The target is a stress-response A/B barrel domain-containing protein from Ustilaginomycotina: MPVVHVVSFKYKDSVSSAERTELYNQFGTFQTECLYTDGKPYILDFQSSTENTSPENAGKGFHHIFISTFPSQDHVKYYLEQDPVHLAFVVKVKPALADAFIYDFEI

The starting design is a 92-residue minibinder: QSELERLAEEIARLDRRAQRLLRRYRREVRQLRRLEERLRRNPNDRRAQREYRRHYRRAKRLQRRIFRIYLRALRLMAEYDRVEREERRRQQ

In silico complex, binder last:
């Protein structure tokens, strides 16, 4: 069953807007650069934003959101635990975060 | 040299090493993409099939090496966070 993987980041105040933009753009490369164990791209759909346009204004200060669709839970597990493009990003982004929101659901 | 500084330096060293391997990995991935396009147009291209398998094996070896380096880096980042929290508690 396909999985929707929702991630939102809240950056530390010390992280400049230029650094935030670089991290945002790096995440945007995953759809073409992340390859599964068969050597093929496996992120089926990707959407992201730097701006919360909700009229409710209840974003809790989070700066960026990324929504990725994977073919299965096994693909999500590989992405999180083994994908070298994703792992390089984790090492870069983790020190920059004040908070993160992660929510997965099957469709 | 403080423990936090030592941990930060080791994490940075591991990341630099992994980044060098990641550049090689990306080169192999570009070859796989090129060969995939060739094979889509002519699935019976035996030379392209052999080249694909060769680049695939190289990419897999690089992925495993990169994974092990980043696994260690992530463990050190967790240790960094533990030591930092411990220092903060002692100052209260």

The binder meets the target with two helices. Helix 1 and the start of helix 2 face a target loop running from L35 to P41. Further along, helix 2 follows a helical stretch of the target that presents P84, L87, A88 and V91, and both binder helices reach P84. All structures and effects described here come from computation, not measurement, and may not reflect real binding. Each trial applies its swaps to the best design so far, called the parent.

## Trial 1: Y25L

Y25L gives a large predicted regression from the parent. Binder Y25, on helix 1, rests against target P84, whereas leucine only grazes it. Binder Q63 also trades its hydrogen bond to the target's Q82 backbone for one to Y78. Aromatic rings stack well against proline, and the smaller leucine probably leaves this one poorly covered.

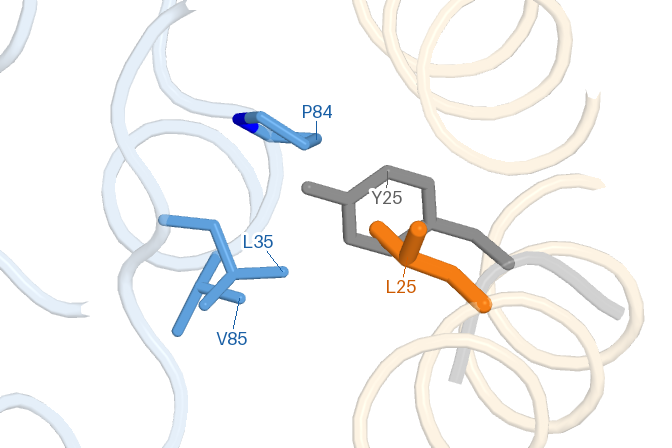
Y25L near target L35, P84 and V85, with the old side chain gray, the new one orange and target residues blue. In every panel, a dashed line is a polar contact in that particular model; the text follows the consensus of the predictions, so the two can differ.

## Trial 2: E36Q

The E36Q variant is predicted to bind more weakly than the parent. Both side chains at this helix 1 position lie against target K40, so the contacts do not explain the loss. Removing a negative charge beside a lysine may cost some attraction in this parent.

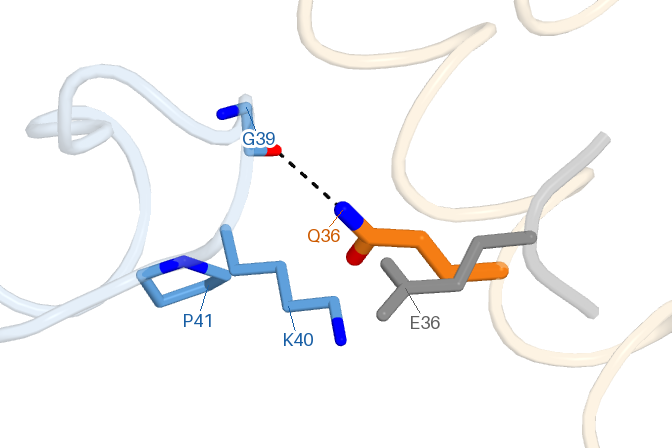
E36Q with target G39, K40 and P41.

## Trial 3: Y56L/L71H

In the model, Y56L/L71H makes the binder stickier toward the target. Both swaps are on helix 2. Binder Y56 lies against target T37 and D38 and hydrogen-bonds to the T37 backbone, while leucine keeps only the D38 contact. Neither residue at binder position 71 touches the target consistently, but binder Q63 adds a hydrogen bond to the side chain of target Q82. The gain cannot be assigned to either swap, and the pair is carried forward.

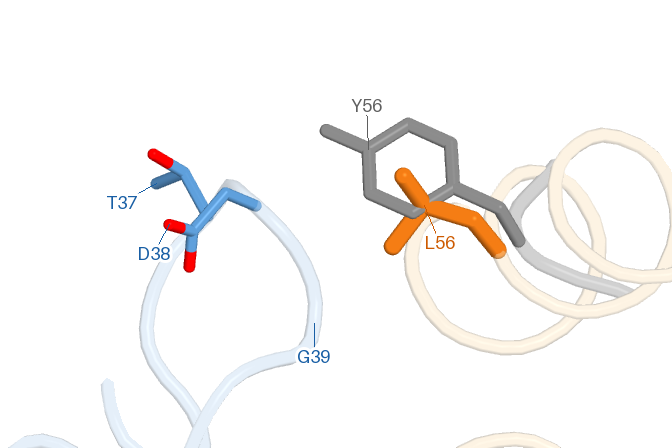
Y56L with target T37, D38 and G39.

## Trial 4: Y25V/F67I

Against the parent, Y25V/F67I likely loses on predicted binding. Valine at binder position 25 fails to hold target P84. On helix 2, isoleucine keeps the phenylalanine's contacts with target Q82 and L87 but gives up E81. Binder H71 gains a hydrogen bond to the target's E81 backbone, while binder Q63 loses its bonds to Q82. The result fits a need for a ring at position 25, although F67I may contribute.

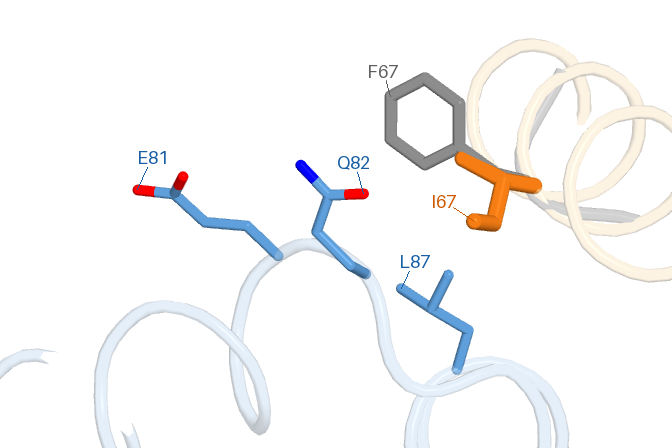
F67I with target E81, Q82 and L87.

## Trial 5: R17Q

Introducing R17Q leaves the computed affinity about unchanged. Neither side chain at this helix 1 position makes lasting contact with the target, which probably explains why the charge is dispensable. The parent stands.

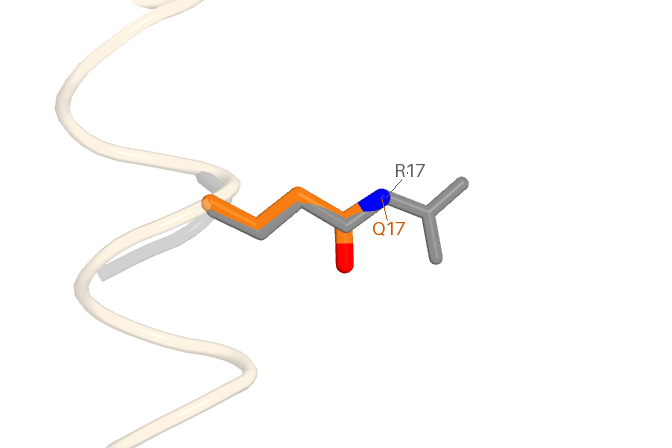
R17Q, with no target residue close enough to be drawn.

## Trial 6: I66Y

For I66Y, the prediction is a large step back from the parent. Binder I66, on helix 2, sits against target P84. With tyrosine there, the model cannot place the binder reliably, so there are no new contacts to interpret. A plausible inference is that the space suits a compact hydrophobic side chain and cannot take a long ring.

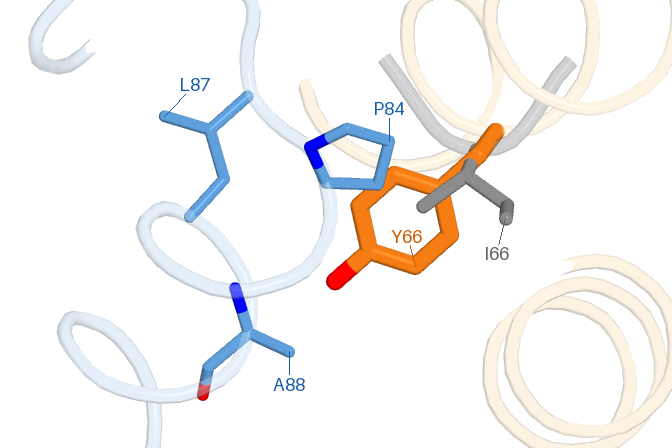
I66Y with target P84, L87 and A88.

## Trial 7: L22A/E36M

The L22A/E36M variant is expected to bind far more weakly than the parent. On helix 1, alanine gives up the contact that binder L22 makes with target P84. Methionine at position 36 settles against target K40 and P41, which the glutamate only brushes. Uncovering P84 is a tempting explanation, but the two swaps are not tested separately.

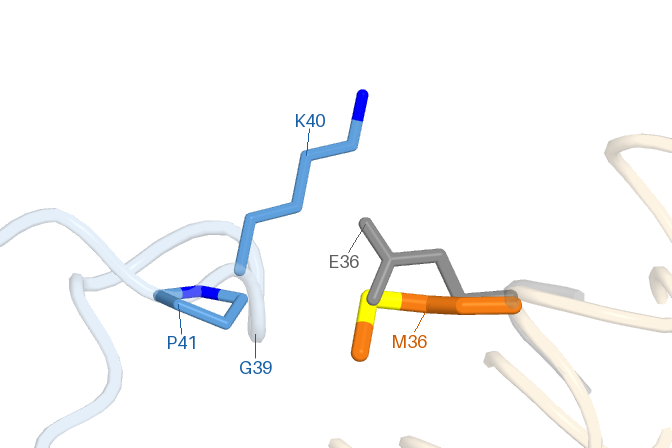
E36M with target G39, K40 and P41.

## Trial 8: R33A

R33A leaves the modelled binder about as sticky as the parent. Binder R33, on helix 1, only skims target T32, and alanine loses that touch. Meanwhile, binder R26 adds close contact with target E33. So light a contact at position 33 seems to contribute little, and the swap is not kept.

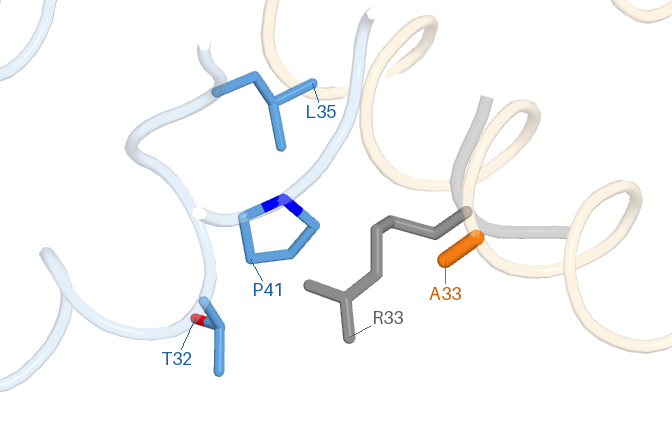
R33A with target T32, L35 and P41.

## Trial 9: L56N

L56N likely ties with the parent on predicted binding. Binder L56 leans on target D38, whereas asparagine hydrogen-bonds to the backbone of target T37 and G39. An exposed loop offers both surface to lean on and backbone groups to bond with, and the two arrangements appear to be worth about the same. Leucine stays.

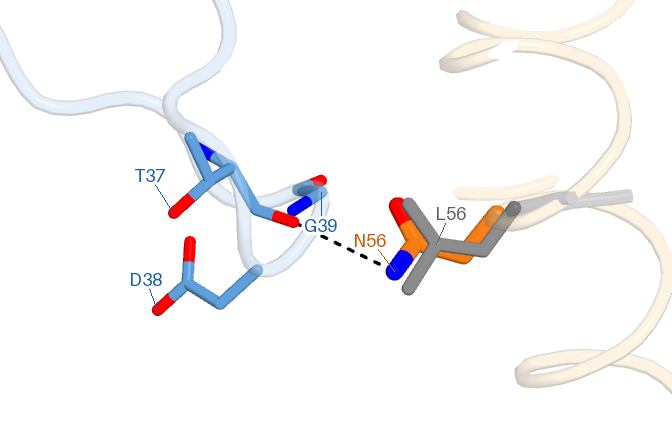
L56N with target T37, D38 and G39.

## Trial 10: L22I/R26W

Introducing L22I/R26W sharply lowers the computed affinity. Isoleucine, branched near the backbone, only brushes target P84 and A88, where binder L22 sits firmly against P84. Tryptophan replaces the salt bridge between binder R26 and target E33 with glancing contacts to E33 and V85. Elsewhere, binder E36 and K60 settle against target K40 and T37, and binder Q63 switches its side-chain partner from target Q82 to Y78. Either the looser fit or the lost charge pair could account for the drop.

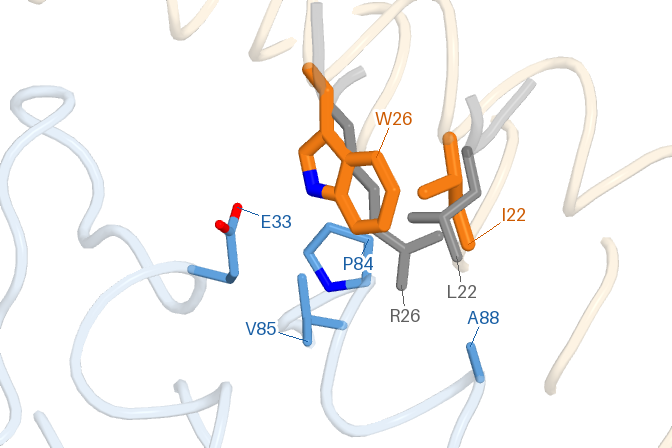
L22I/R26W with target E33, P84, V85 and A88.

## Trial 11: Q63R

Q63R is a predicted improvement on the parent. Binder Q63, on helix 2, hydrogen-bonds to target Q82 and touches P84. Arginine gives up those bonds and lies against both Y78 and P84 of the target. Binder H71 now bonds to the target's E81 backbone and takes over contact with L87 from binder F67. Arginine's long stem and flat tip suit ring surfaces, though the gain may also come from the shift around H71. The swap is carried forward.

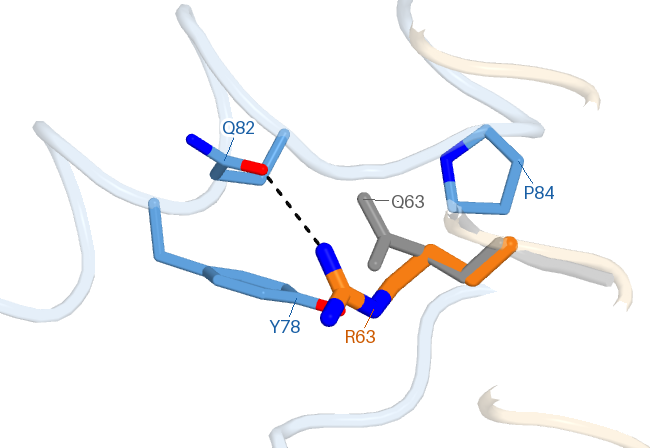
Q63R with target Y78, Q82 and P84.

## Trial 12: E36Q/E37R

The E36Q/E37R variant is predicted to bind more strongly than the parent. Binder E36 hardly reaches target K40, while glutamine lies against it and hydrogen-bonds to the target's G39 backbone. Binder position 37 has no stable contact before or after. The swaps make the binder more positive, which might suit nearby target D38. In trial 2, E36Q alone fared worse and formed no such bond, so its effect may depend on R37 or on the changed parent. Both swaps are carried forward.

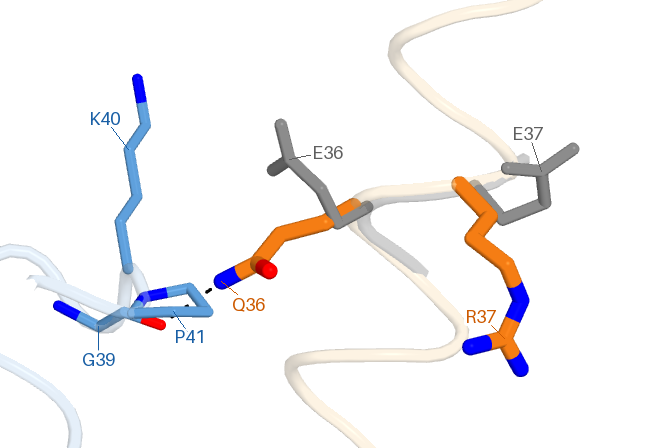
E36Q/E37R with target G39, K40 and P41.

## Trial 13: R33A

In this newer parent, R33A makes the modelled binder neither more nor less sticky. Binder R33 now rests against target T32. Alanine removes that contact, and binder L32 also lets go of target L35. As in trial 8, this part of the interface seems to carry little weight. Arginine stays.

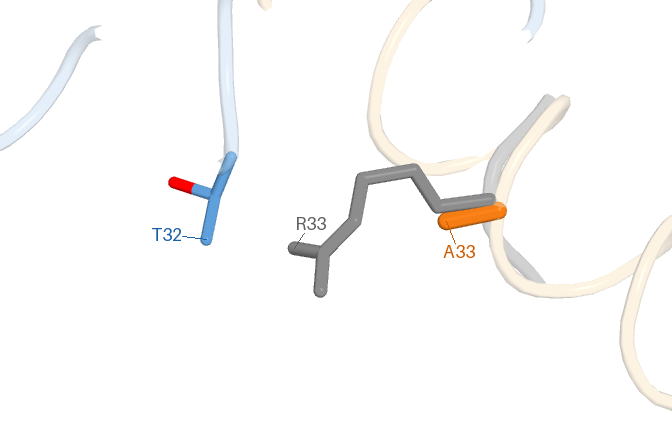
R33A with target T32.

## Trial 14: E28H

Against the parent, E28H likely draws on predicted binding. Neither residue at this helix 1 position engages the target steadily. A hydrogen bond appears between binder R63 and target Y78 without evident benefit, and the parent is retained.

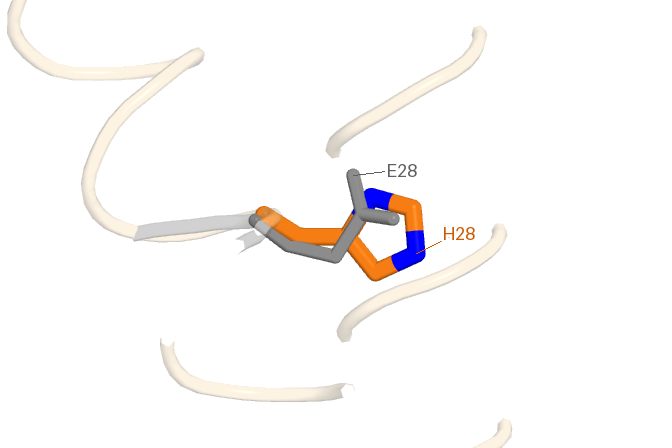
E28H, with no target residue close enough to be drawn.

## Trial 15: L56Q/L74N

Introducing L56Q/L74N greatly reduces the expected affinity. Glutamine at binder position 56 replaces contact with target D38 by a hydrogen bond to its backbone. On helix 2, binder L74 sits against target V91, while asparagine merely skims V90 and V91. Binder D15 gains contact with target V91, but binder L32, R33 and Y52 lose their links to target L35, T32 and G39, respectively. Because position 56 accepted an amide in trial 9, the likelier cause is the polar N74 facing valines that offer it no side-chain bonding partner.

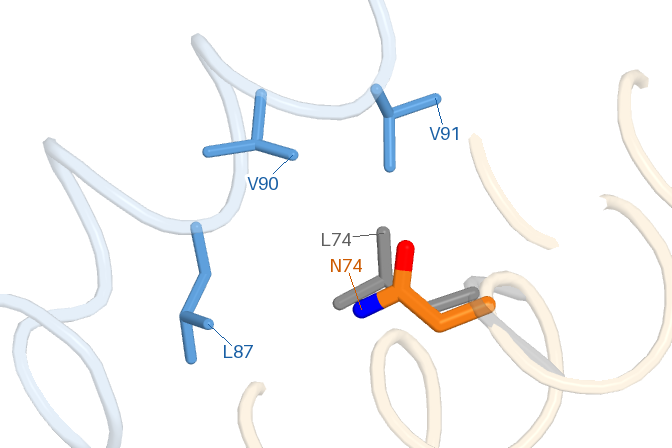
L74N with target L87, V90 and V91.

## Trial 16: Q19E/R63Q

Q19E/R63Q brings no clear predicted change from the parent. On helix 1, glutamate loses the faint touch between binder Q19 and target A88. Glutamine at position 63 leaves target Y78, keeps P84 and restores the hydrogen bonds to Q82. Binder K60 also bonds to the target's T37 backbone, and binder L74 reaches target V90. These gains may offset the loss of arginine, so its advantage in trial 11 seems to depend on context. Neither swap is kept.

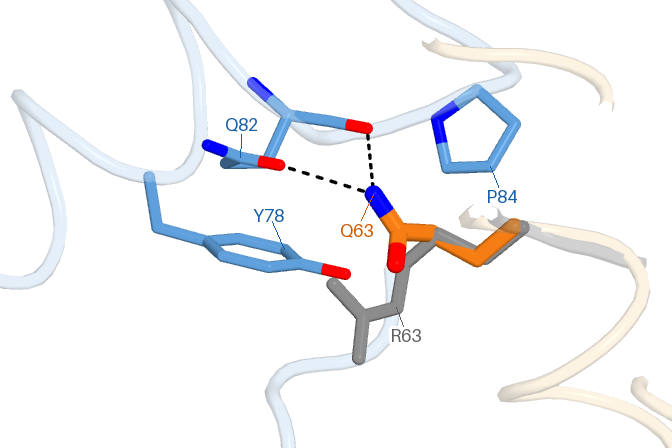
R63Q with target Y78, Q82 and P84.

## Trial 17: R26N/V29Y

The R26N/V29Y variant is expected to bind more weakly than the parent. On helix 1, the short, neutral asparagine loses the salt bridge to target E33. Tyrosine keeps binder V29's contact with target L35, adds E33 and hydrogen-bonds to the target's T32 backbone. However, binder L32, R33 and Y52 lose their links to target L35, T32 and G39. The missing salt bridge may be responsible, or the bulky ring may displace its neighbors.

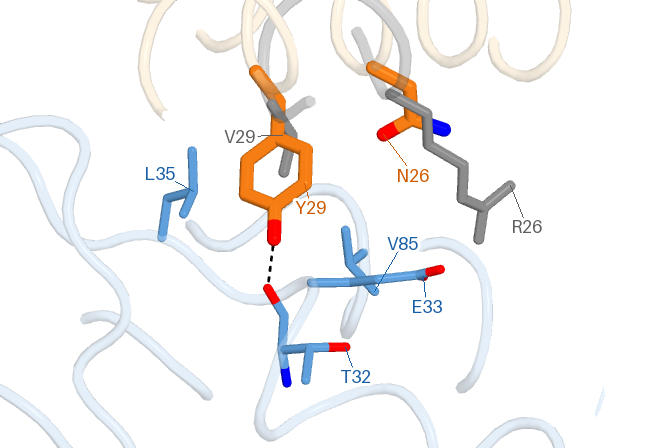
R26N/V29Y with target T32, E33, L35 and V85.

## Trial 18: L56V

With L56V, the modelled binder is about as sticky as the parent. Valine only brushes target T37, D38 and G39, where leucine rests against D38. Binder V29 and Y52 pick up contacts with target E33 and G39, perhaps compensating. Position 56 again looks tolerant, and leucine stays.

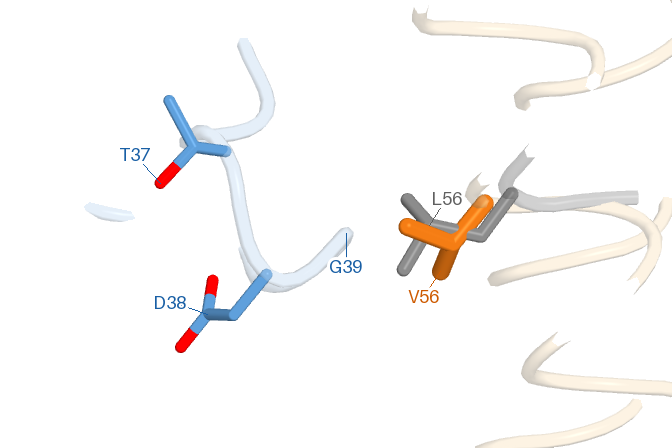
L56V with target T37, D38 and G39.

## The final design

The best design comes from trial 12 and carries E36Q/E37R/Y56L/Q63R/L71H. Its interface is modelled with confidence, and it is predicted to bind far better than the starting design.

Its sequence is: QSELERLAEEIARLDRRAQRLLRRYRREVRQLRRLQRRLRRNPNDRRAQREYRRHLRRAKRLRRRIFRIYHRALRLMAEYDRVEREERRRQQ

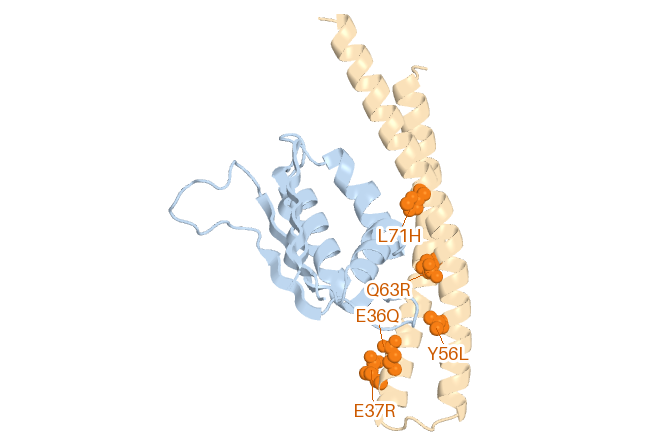
The final complex, with the target pale blue, the binder pale orange and the side chains that differ from the start as orange spheres.

## What this target wants

The predictions favor close, largely hydrophobic cover of target P84, supplied by leucine at binder position 22, an aromatic ring at 25 and a compact isoleucine at 66. Arginine at 63 adds to this cover, although glutamine can serve in some contexts. Along the same target helix, binder F67 and H71 meet E81, while Y70, L74 and M77 cover the patch around V91. Of these, Y70 and M77 are never varied, so their importance is inferred from contacts alone.

Near the target loop, the predictions favor keeping binder R26 paired with target E33 and binder V29 against target L35, though the evidence comes from paired swaps. Glutamine at 36 is favored in company with R37, and Y52 bonds to the loop backbone. Position 56 accepts leucine, asparagine or valine, and positions 17, 28 and 33 tolerate the swaps tried.

The changes to avoid, by these predictions, are a smaller aliphatic side chain at 25 and a bulky ring at 66. Less certainly, they include replacing L22, removing the charge at 26 and placing a polar residue against target V91.